Design review of a nanobody against a Deinococcus DUF309 protein

The target is a DUF309 domain-containing protein from Deinococcus, possibly one domain of it: MNGPDHWTDRDAQAFARGAALFARGEWWEAHEAWEEPWQRAAGPDRAFLQALILLAAALHKRWHHGSLTHRNYHKAARYLDTLPPAYGGVDLARLRAEVWEALGDPARRPTLRPAPPATPIAPVPPGP

The starting binder is a 112-residue nanobody (VHH): EVQLVESGGGLVQAGGSLRLSCVASGIDVSLYILAWYRQPPGNERDWVATIVANLKLYADSVKGRFTVSRDNAKNTLYLQMNSLEPEDTATYYCWDFDSKIWGQGTLVTVSS

Predicted complex (target, then binder):
Amino acid sequence: MNGPDHWTDRDAQAFARGAALFARGEWWEAHEAWEEPWQRAAGPDRAFLQALILLAAALHKRWHHGSLTHRNYHKAARYLDTLPPAYGGVDLARLRAEVWEALGDPARRPTLRPAPPATPIAPVPPGP
Amino acid sequence: EVQLVESGGGLVQAGGSLRLSCVASGIDVSLYILAWYRQPPGNERDWVATIVANLKLYADSVKGRFTVSRDNAKNTLYLQMNSLEPEDTATYYCWDFDSKIWGQGTLVTVSS
């Protein structure tokens, strides 16, 4: 299972549900949705989903529990370090930066952005 | 109030193509996760396709034949269906993951 093209219909739906919840700031629910495919994931897919779960948990703890340690963000970064900067059609470098910004600014709403095309060099395209 | 209105269904021969539209109001398709589902006669609704930002996700049964897309200016989600098979016969629904609102559906019948 390497990225969304190889996921079962159930796992693809859970991933999409988590992405929708995450973009709206419903981070606890996003983390729960992503745990479903995570339980079945192995290898890089498991690290990818683990990072997403931890990023959502970091935002939830920051803004709903007042945590300032960002422990789950730093844990997520360790999983992201094992992955290429774009994985599963997602720009992970952009996601990592956007979540860090959102930990410091409650008005920021990070979202999963498409990986840039196979043309290298550009670090992250601007959002629409 | 969130409203989703599907259109574009009809009768088509196997091997043919159709494009379905889902016009949304009350939400912005560029910011929300919308999906296509289908309900074959006498069966449960099955997921077909979703677009997440620019990520396109498809059910195994439609990969390579269907394409989901959106037009943000028209606030519309599309499903391009190619190489249709009789098993694709269903009422097709648009669904919003956030509001949990369904459209009314549009019937697609694929004749052998």

Numbering is sequential along each chain, with no antibody scheme. All structures here are modeled, so every effect on binding is a prediction rather than a measurement.

The site centers on a helical stretch of the target from Asp9 to Arg24, with small alanines between charged ends. The binder's framework Trp47 lies against the target's Asp9, Ala12 and Gln13. CDR1 and CDR3 cover target residues Ala16, Arg17, Ala20 and Arg24, while CDR2 reaches Phe15, Ala16 and the loop residues Pro4 and Pro114. Each mutant is built on and compared with the template, the best design so far.

1. Our model estimates that Leu31Trp with Val52Gly greatly diminishes binding. In the template, Leu31 in CDR1 has no steady contact, while Val52 in CDR2 rests on the target's Ala16. Glycine removes that side chain and may loosen the loop, but the mutant has no reliable pose to test this against.

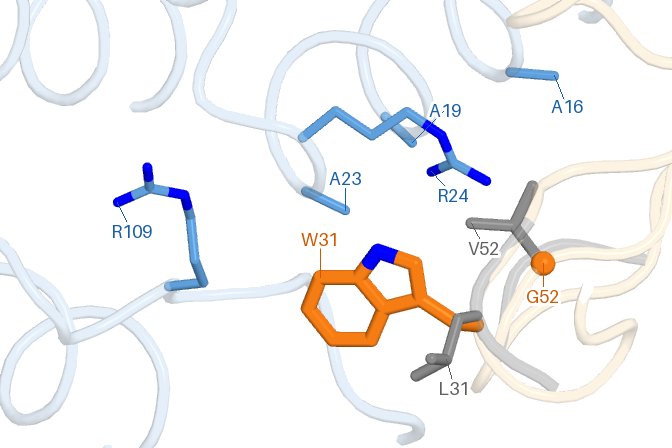
Val52Gly and Leu31Trp overlaid on the template's pose near target Ala16, Ala19 and Arg24, with old side chains gray, new ones orange and target residues blue. Each close-up shows one of several predicted models, with close polar atoms joined by dashes; the text follows the consensus of the predictions, so the two can differ.

2. For the mutant combining Leu31Ala, Asn54Ser, Leu57Tyr and Asp98Tyr, predicted affinity declines sharply. The template's Asn54 and Leu57 in CDR2 meet the target's Pro114 and Pro4, and Asp98 in CDR3 forms a salt bridge with target Arg24. All are replaced at once, and no dependable pose emerges.

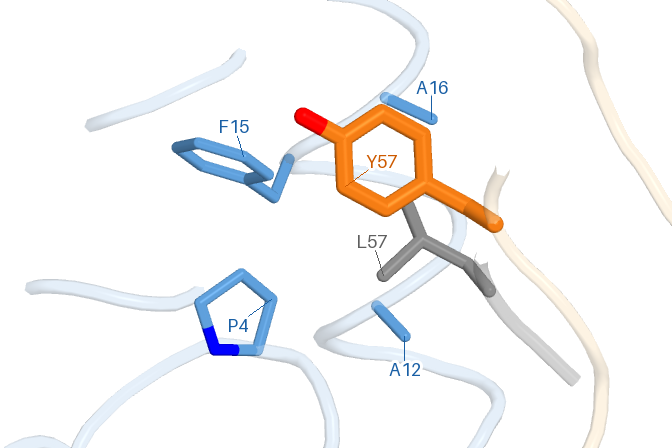
Leu57Tyr with target Pro4, Ala12, Phe15 and Ala16.

3. Tyr32Pro, Ala53Ser, Leu57Tyr and Tyr58Arg together are a predicted loss for binding. Ser53 in CDR2 trades packing against target Pro114 for a hydrogen bond to Thr111, and Tyr57 moves from target Pro4 to Phe15 and Ala16. Pro32 in CDR1 still only grazes the target, and Arg58 finds no steady partner. Asp98 stops packing against target Arg24, so the new contacts may not repay the old.

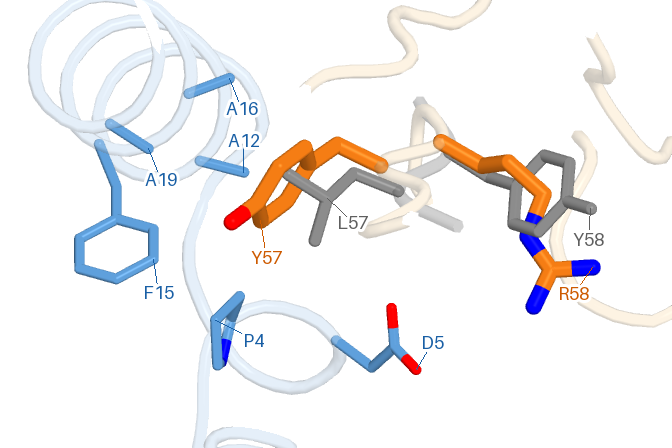
Leu57Tyr and Tyr58Arg with target Pro4, Asp5, Phe15 and Ala16.

4. Binding after Leu57Lys and Tyr58Phe is predicted to be far worse than the template's. Tyr58 in CDR2 only brushes target Asp9, while lysine puts a charge where Leu57 meets the nonpolar target Pro4. That mismatch is plausible, but the mutant's placement is uncertain.

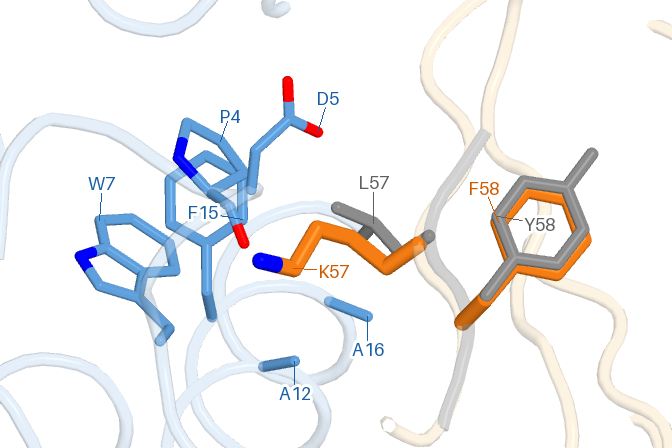
Leu57Lys and Tyr58Phe overlaid on the template's pose near target Pro4, Trp7 and Phe15.

5. Our model estimates that Tyr32Glu, Ile33Trp, Val52Tyr and Phe97Met together weaken binding severely. The template's Ile33 (CDR1), Val52 and Phe97 (CDR3) cover target Ala20, Ala16 and Arg17. Large rings at 33 and 52 may not fit so close to the helix, though no trustworthy pose confirms it.

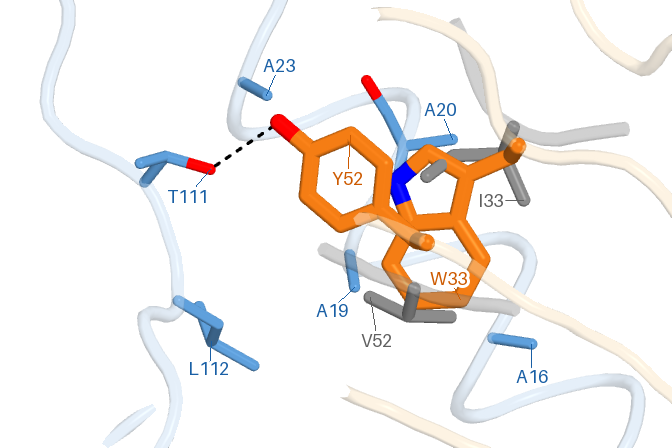
Val52Tyr and Ile33Trp with target Ala16, Ala19 and Ala20.

6. With Tyr58Lys and Ala59Lys in CDR2, predicted affinity declines. Both original residues skim target Asp9. Lys59 now packs against it without forming a salt bridge, and Lys58 makes no steady contact. Positive charge near this acid brings no evident reward, and the contacts leave the decline unexplained.

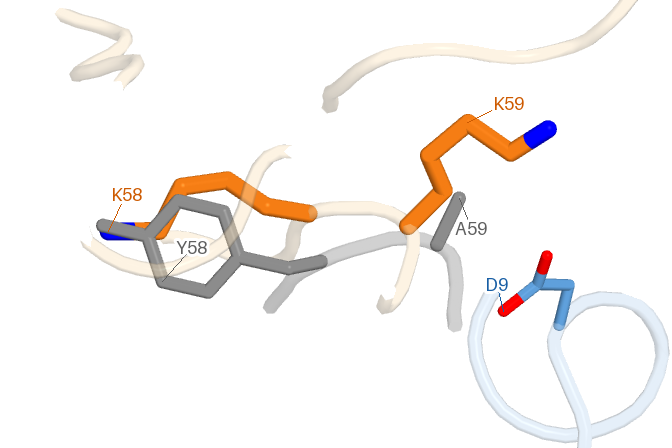
Ala59Lys and Tyr58Lys with target Asp9.

7. Leu31Met with Thr50Gly is a large predicted loss. Leu31 has no steady partner, and Thr50 in CDR2 only grazes target Ala16. The mutant cannot be placed reliably. Glycine may undermine the strand supporting CDR2, but the changes are not separated.

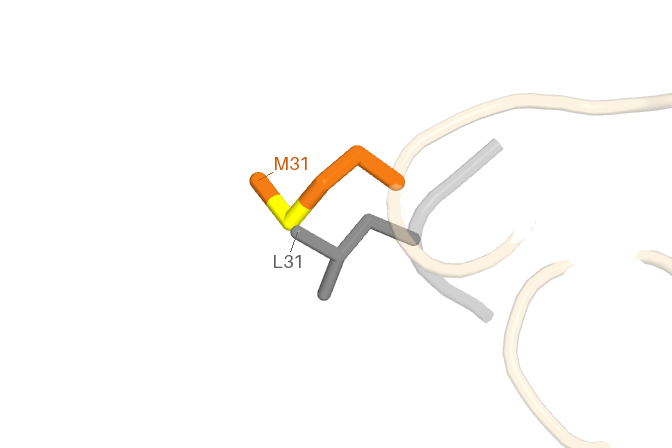
Leu31Met, with no target residue near enough to draw.

8. Binding after Tyr32Arg, Val52Pro, Leu55Phe and Asp98Glu is modeled as far worse than the template's. These replace the binder's contacts with target Ala16 (Val52), Phe15 (Leu55, in CDR2) and Arg24 (Asp98). Proline could distort CDR2, although without a credible pose the cause stays open.

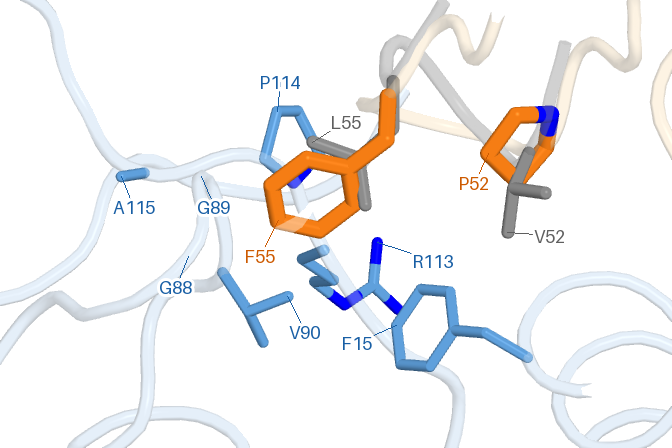
Leu55Phe and Val52Pro overlaid on the template's pose near target Phe15, Val90 and Pro114.

9. Our model estimates that Thr50Val with Leu55Ile leaves binding about the same. Val50 packs against target Ala16, which threonine only grazes. Ile55 leaves target Phe15 for Val90 and Pro114, while binder Leu57 picks up Phe15. The nonpolar contacts seem to be redistributed without net benefit, and the template stays.

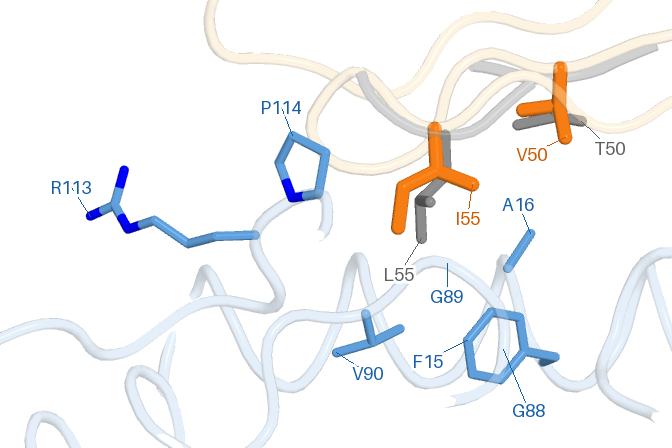
Leu55Ile and Thr50Val with target Phe15, Ala16, Val90 and Pro114.

10. For the Leu31Lys, Tyr58Phe mutant, computed affinity declines. Neither new side chain holds a steady contact, yet the pose shifts. Binder Trp47 loses target Asp9 and Val52 loses Ala16, while Leu55 and Leu57 gain other partners. Peripheral residues may therefore help position those that do touch.

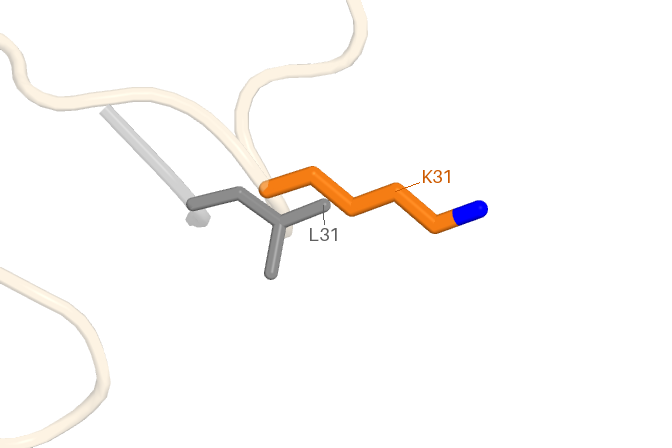
Leu31Lys, with no target residue within drawing range.

11. Leu31Phe, Tyr32Lys, Val52Pro and Tyr58Leu together are a heavy predicted loss. Of the replaced residues, only Val52 packs against the target, at Ala16. As in every mutant so far that replaces it, no reliable pose results, though it is never changed alone.

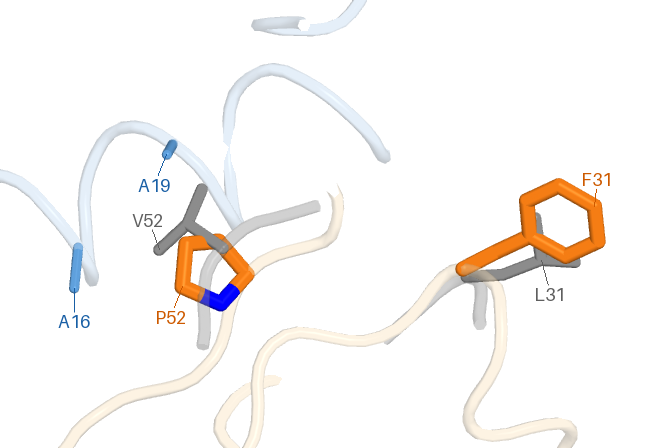
Val52Pro and Leu31Phe overlaid on the template's pose near target Ala16 and Ala19.

12. Binding after Leu57Met and Phe97Ile is expected to be worse than the template's. Met57 moves from target Pro4 to Phe15 and Ala16. Ile97 keeps target Arg17 but loses Ala16, and framework Asp60 loses its backbone hydrogen bond to target Asp9. An aromatic ring at 97 may span the helix better than a shorter, branched chain.

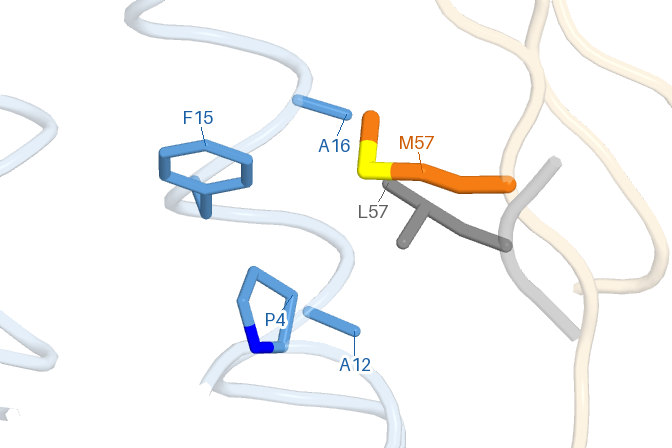
Leu57Met with target Pro4, Phe15 and Ala16.

13. Our model estimates that Leu57Gly with Tyr58Glu sharply reduces binding. Glycine removes the side chain lying on target Pro4, and glutamate puts an acid near target Asp9. Either could hurt, but the pose is too uncertain to say.

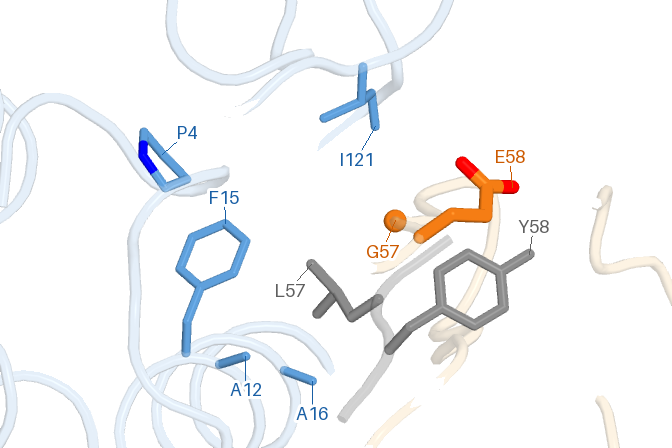
Leu57Gly and Tyr58Glu with target Pro4, Ala12 and Phe15.

14. With Ser30Glu in CDR1, predicted affinity improves. Serine has no steady contact and glutamate only brushes target Pro114, so the benefit looks indirect. Binder Ala53 gains target Val90, Asn54 forms a backbone-to-backbone hydrogen bond with Gly89, and Asp98 gains a backbone hydrogen bond to Arg24 while easing away from the like-charged Glu26. This mutant becomes the template.

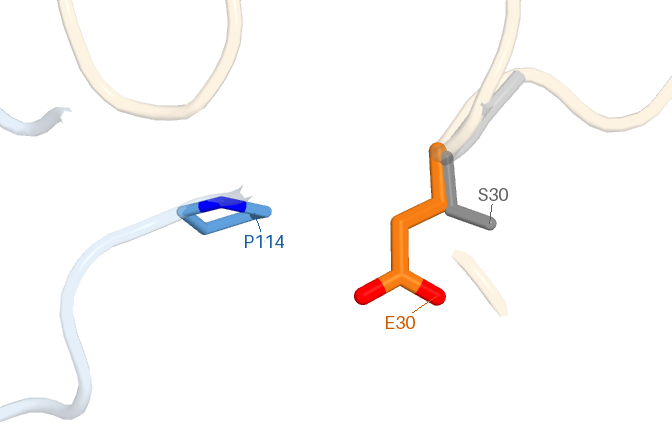
Ser30Glu with target Pro114, the earlier binder overlaid on the mutant's pose.

15. Lys56Leu with Asp98Gln is a large predicted gain. In CDR2, Lys56 only grazes target Asp5, whereas Leu56 packs against Met1 and pairs its backbone with Met1 and Gly3. Binder Asn54 also bonds to the target's Met1 backbone, and Leu55 gains Gly3 and Trp7, although contacts with target Pro4 and Asp5 are lost. Gln98 gives up the salt bridge to target Arg24 but keeps its packing and backbone hydrogen bond there, and adds Ala20. Securing the target's N-terminus may matter most, but neither change is isolated. Both carry forward.

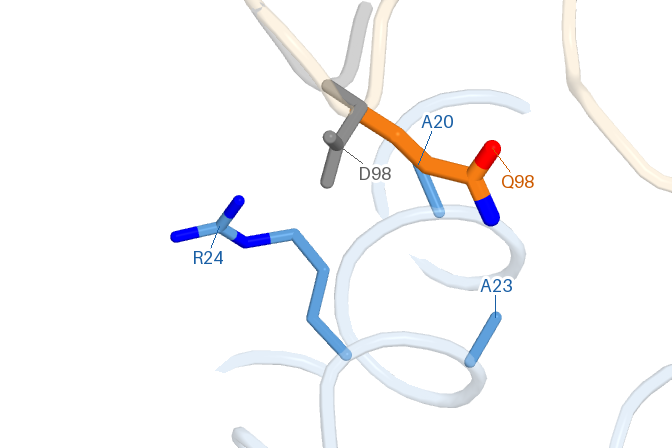
Asp98Gln with target Ala20, Ala23 and Arg24.

16. Binding after Ile33Val, Leu55Met, Phe97Tyr and Lys100Arg is predicted to be better than the template's. Val33 and Tyr97 keep their predecessors' partners on the target helix. Met55 loses target Met1 but reaches Phe48 while retaining Gly3, Trp7, Phe15 and Gly88, perhaps because an unbranched chain reaches deeper. Arg100 in CDR3, replacing a lysine without steady contact, sits near the like-charged target Arg24, an unlikely benefit. All four enter the template.

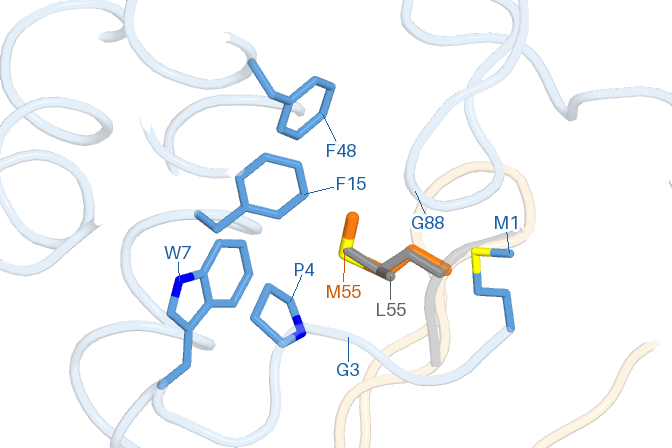
Leu55Met with target Trp7, Phe15, Phe48 and Gly88.

17. Our model estimates that Ala53Trp greatly diminishes binding. Alanine nestles against target Val90, Arg113 and Pro114. Tryptophan loses Arg113 and adds Phe15, Ala19 and Leu112. Despite touching more, the ring probably crowds a space that suits a methyl group.

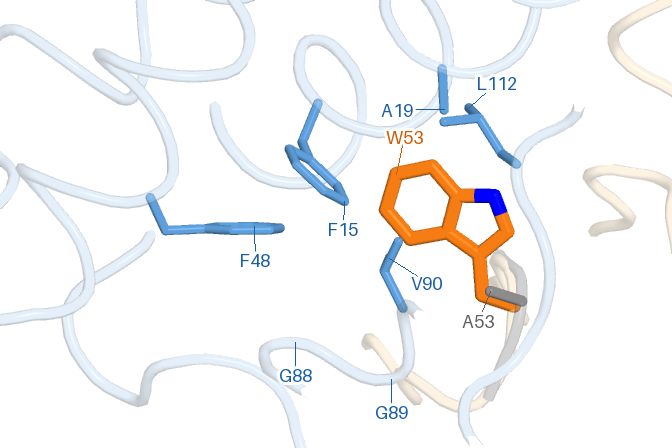
Ala53Trp with target Phe15, Ala19, Val90 and Leu112.

18. For the Tyr97Phe reversion, predicted affinity holds steady. Either ring covers target Ala16, Arg17 and Ala20, so the hydroxyl appears dispensable and probably does not explain the gain in mutant 16. The template keeps tyrosine.

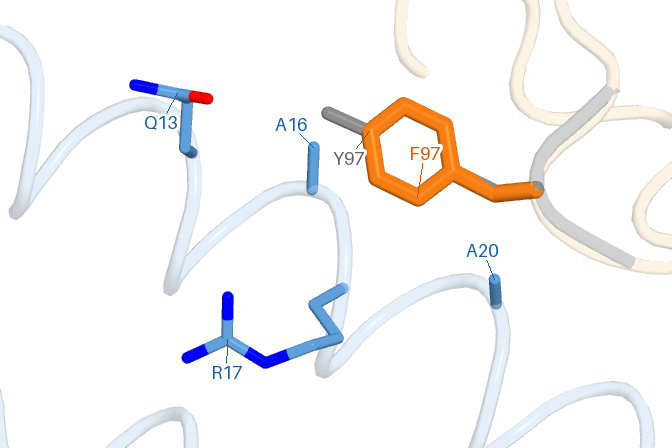
Tyr97Phe with target Ala16, Arg17 and Ala20.

The best design is mutant 16, carrying Ser30Glu, Ile33Val, Leu55Met, Lys56Leu, Phe97Tyr, Asp98Gln and Lys100Arg. It is predicted to bind far better than the start, with a confidently modeled interface: EVQLVESGGGLVQAGGSLRLSCVASGIDVELYVLAWYRQPPGNERDWVATIVANMLLYADSVKGRFTVSRDNAKNTLYLQMNSLEPEDTATYYCWDYQSRIWGQGTLVTVSS

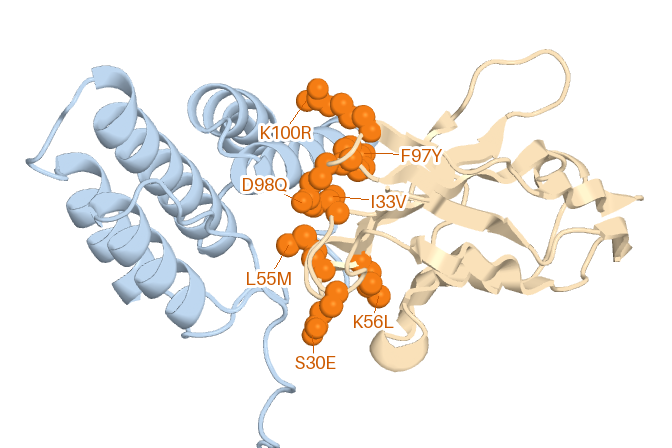
The final complex, target pale blue and binder pale orange, with side chains that differ from the start as orange spheres.

The predictions favor close, mostly nonpolar coverage of the target helix. That means Trp47 over target Asp9, Ala12 and Gln13, compact aliphatic residues at 33 and 52 over the alanines, and Phe or Tyr at 97. Neutral Gln98 suits target Ala20, Ala23 and Arg24, with no salt bridge required.

In CDR2, they favor a small Ala53 against target Val90 and Pro114, a flexible, hydrophobic Met55 among Trp7, Phe15 and Phe48, and Leu57 on Trp7 and Ala12. Asn54 and Leu56 supply backbone hydrogen bonds to the target's N-terminus, and Asn54 also to Gly89. Glu30 helps from the edge.

The clearest thing to avoid is bulk at 53. Every mutant altering 31, 32, 52, 57 or 58 is also predicted to bind worse, including those with glycine or proline in CDR2, but these changes always come in combination, so each is only a caution.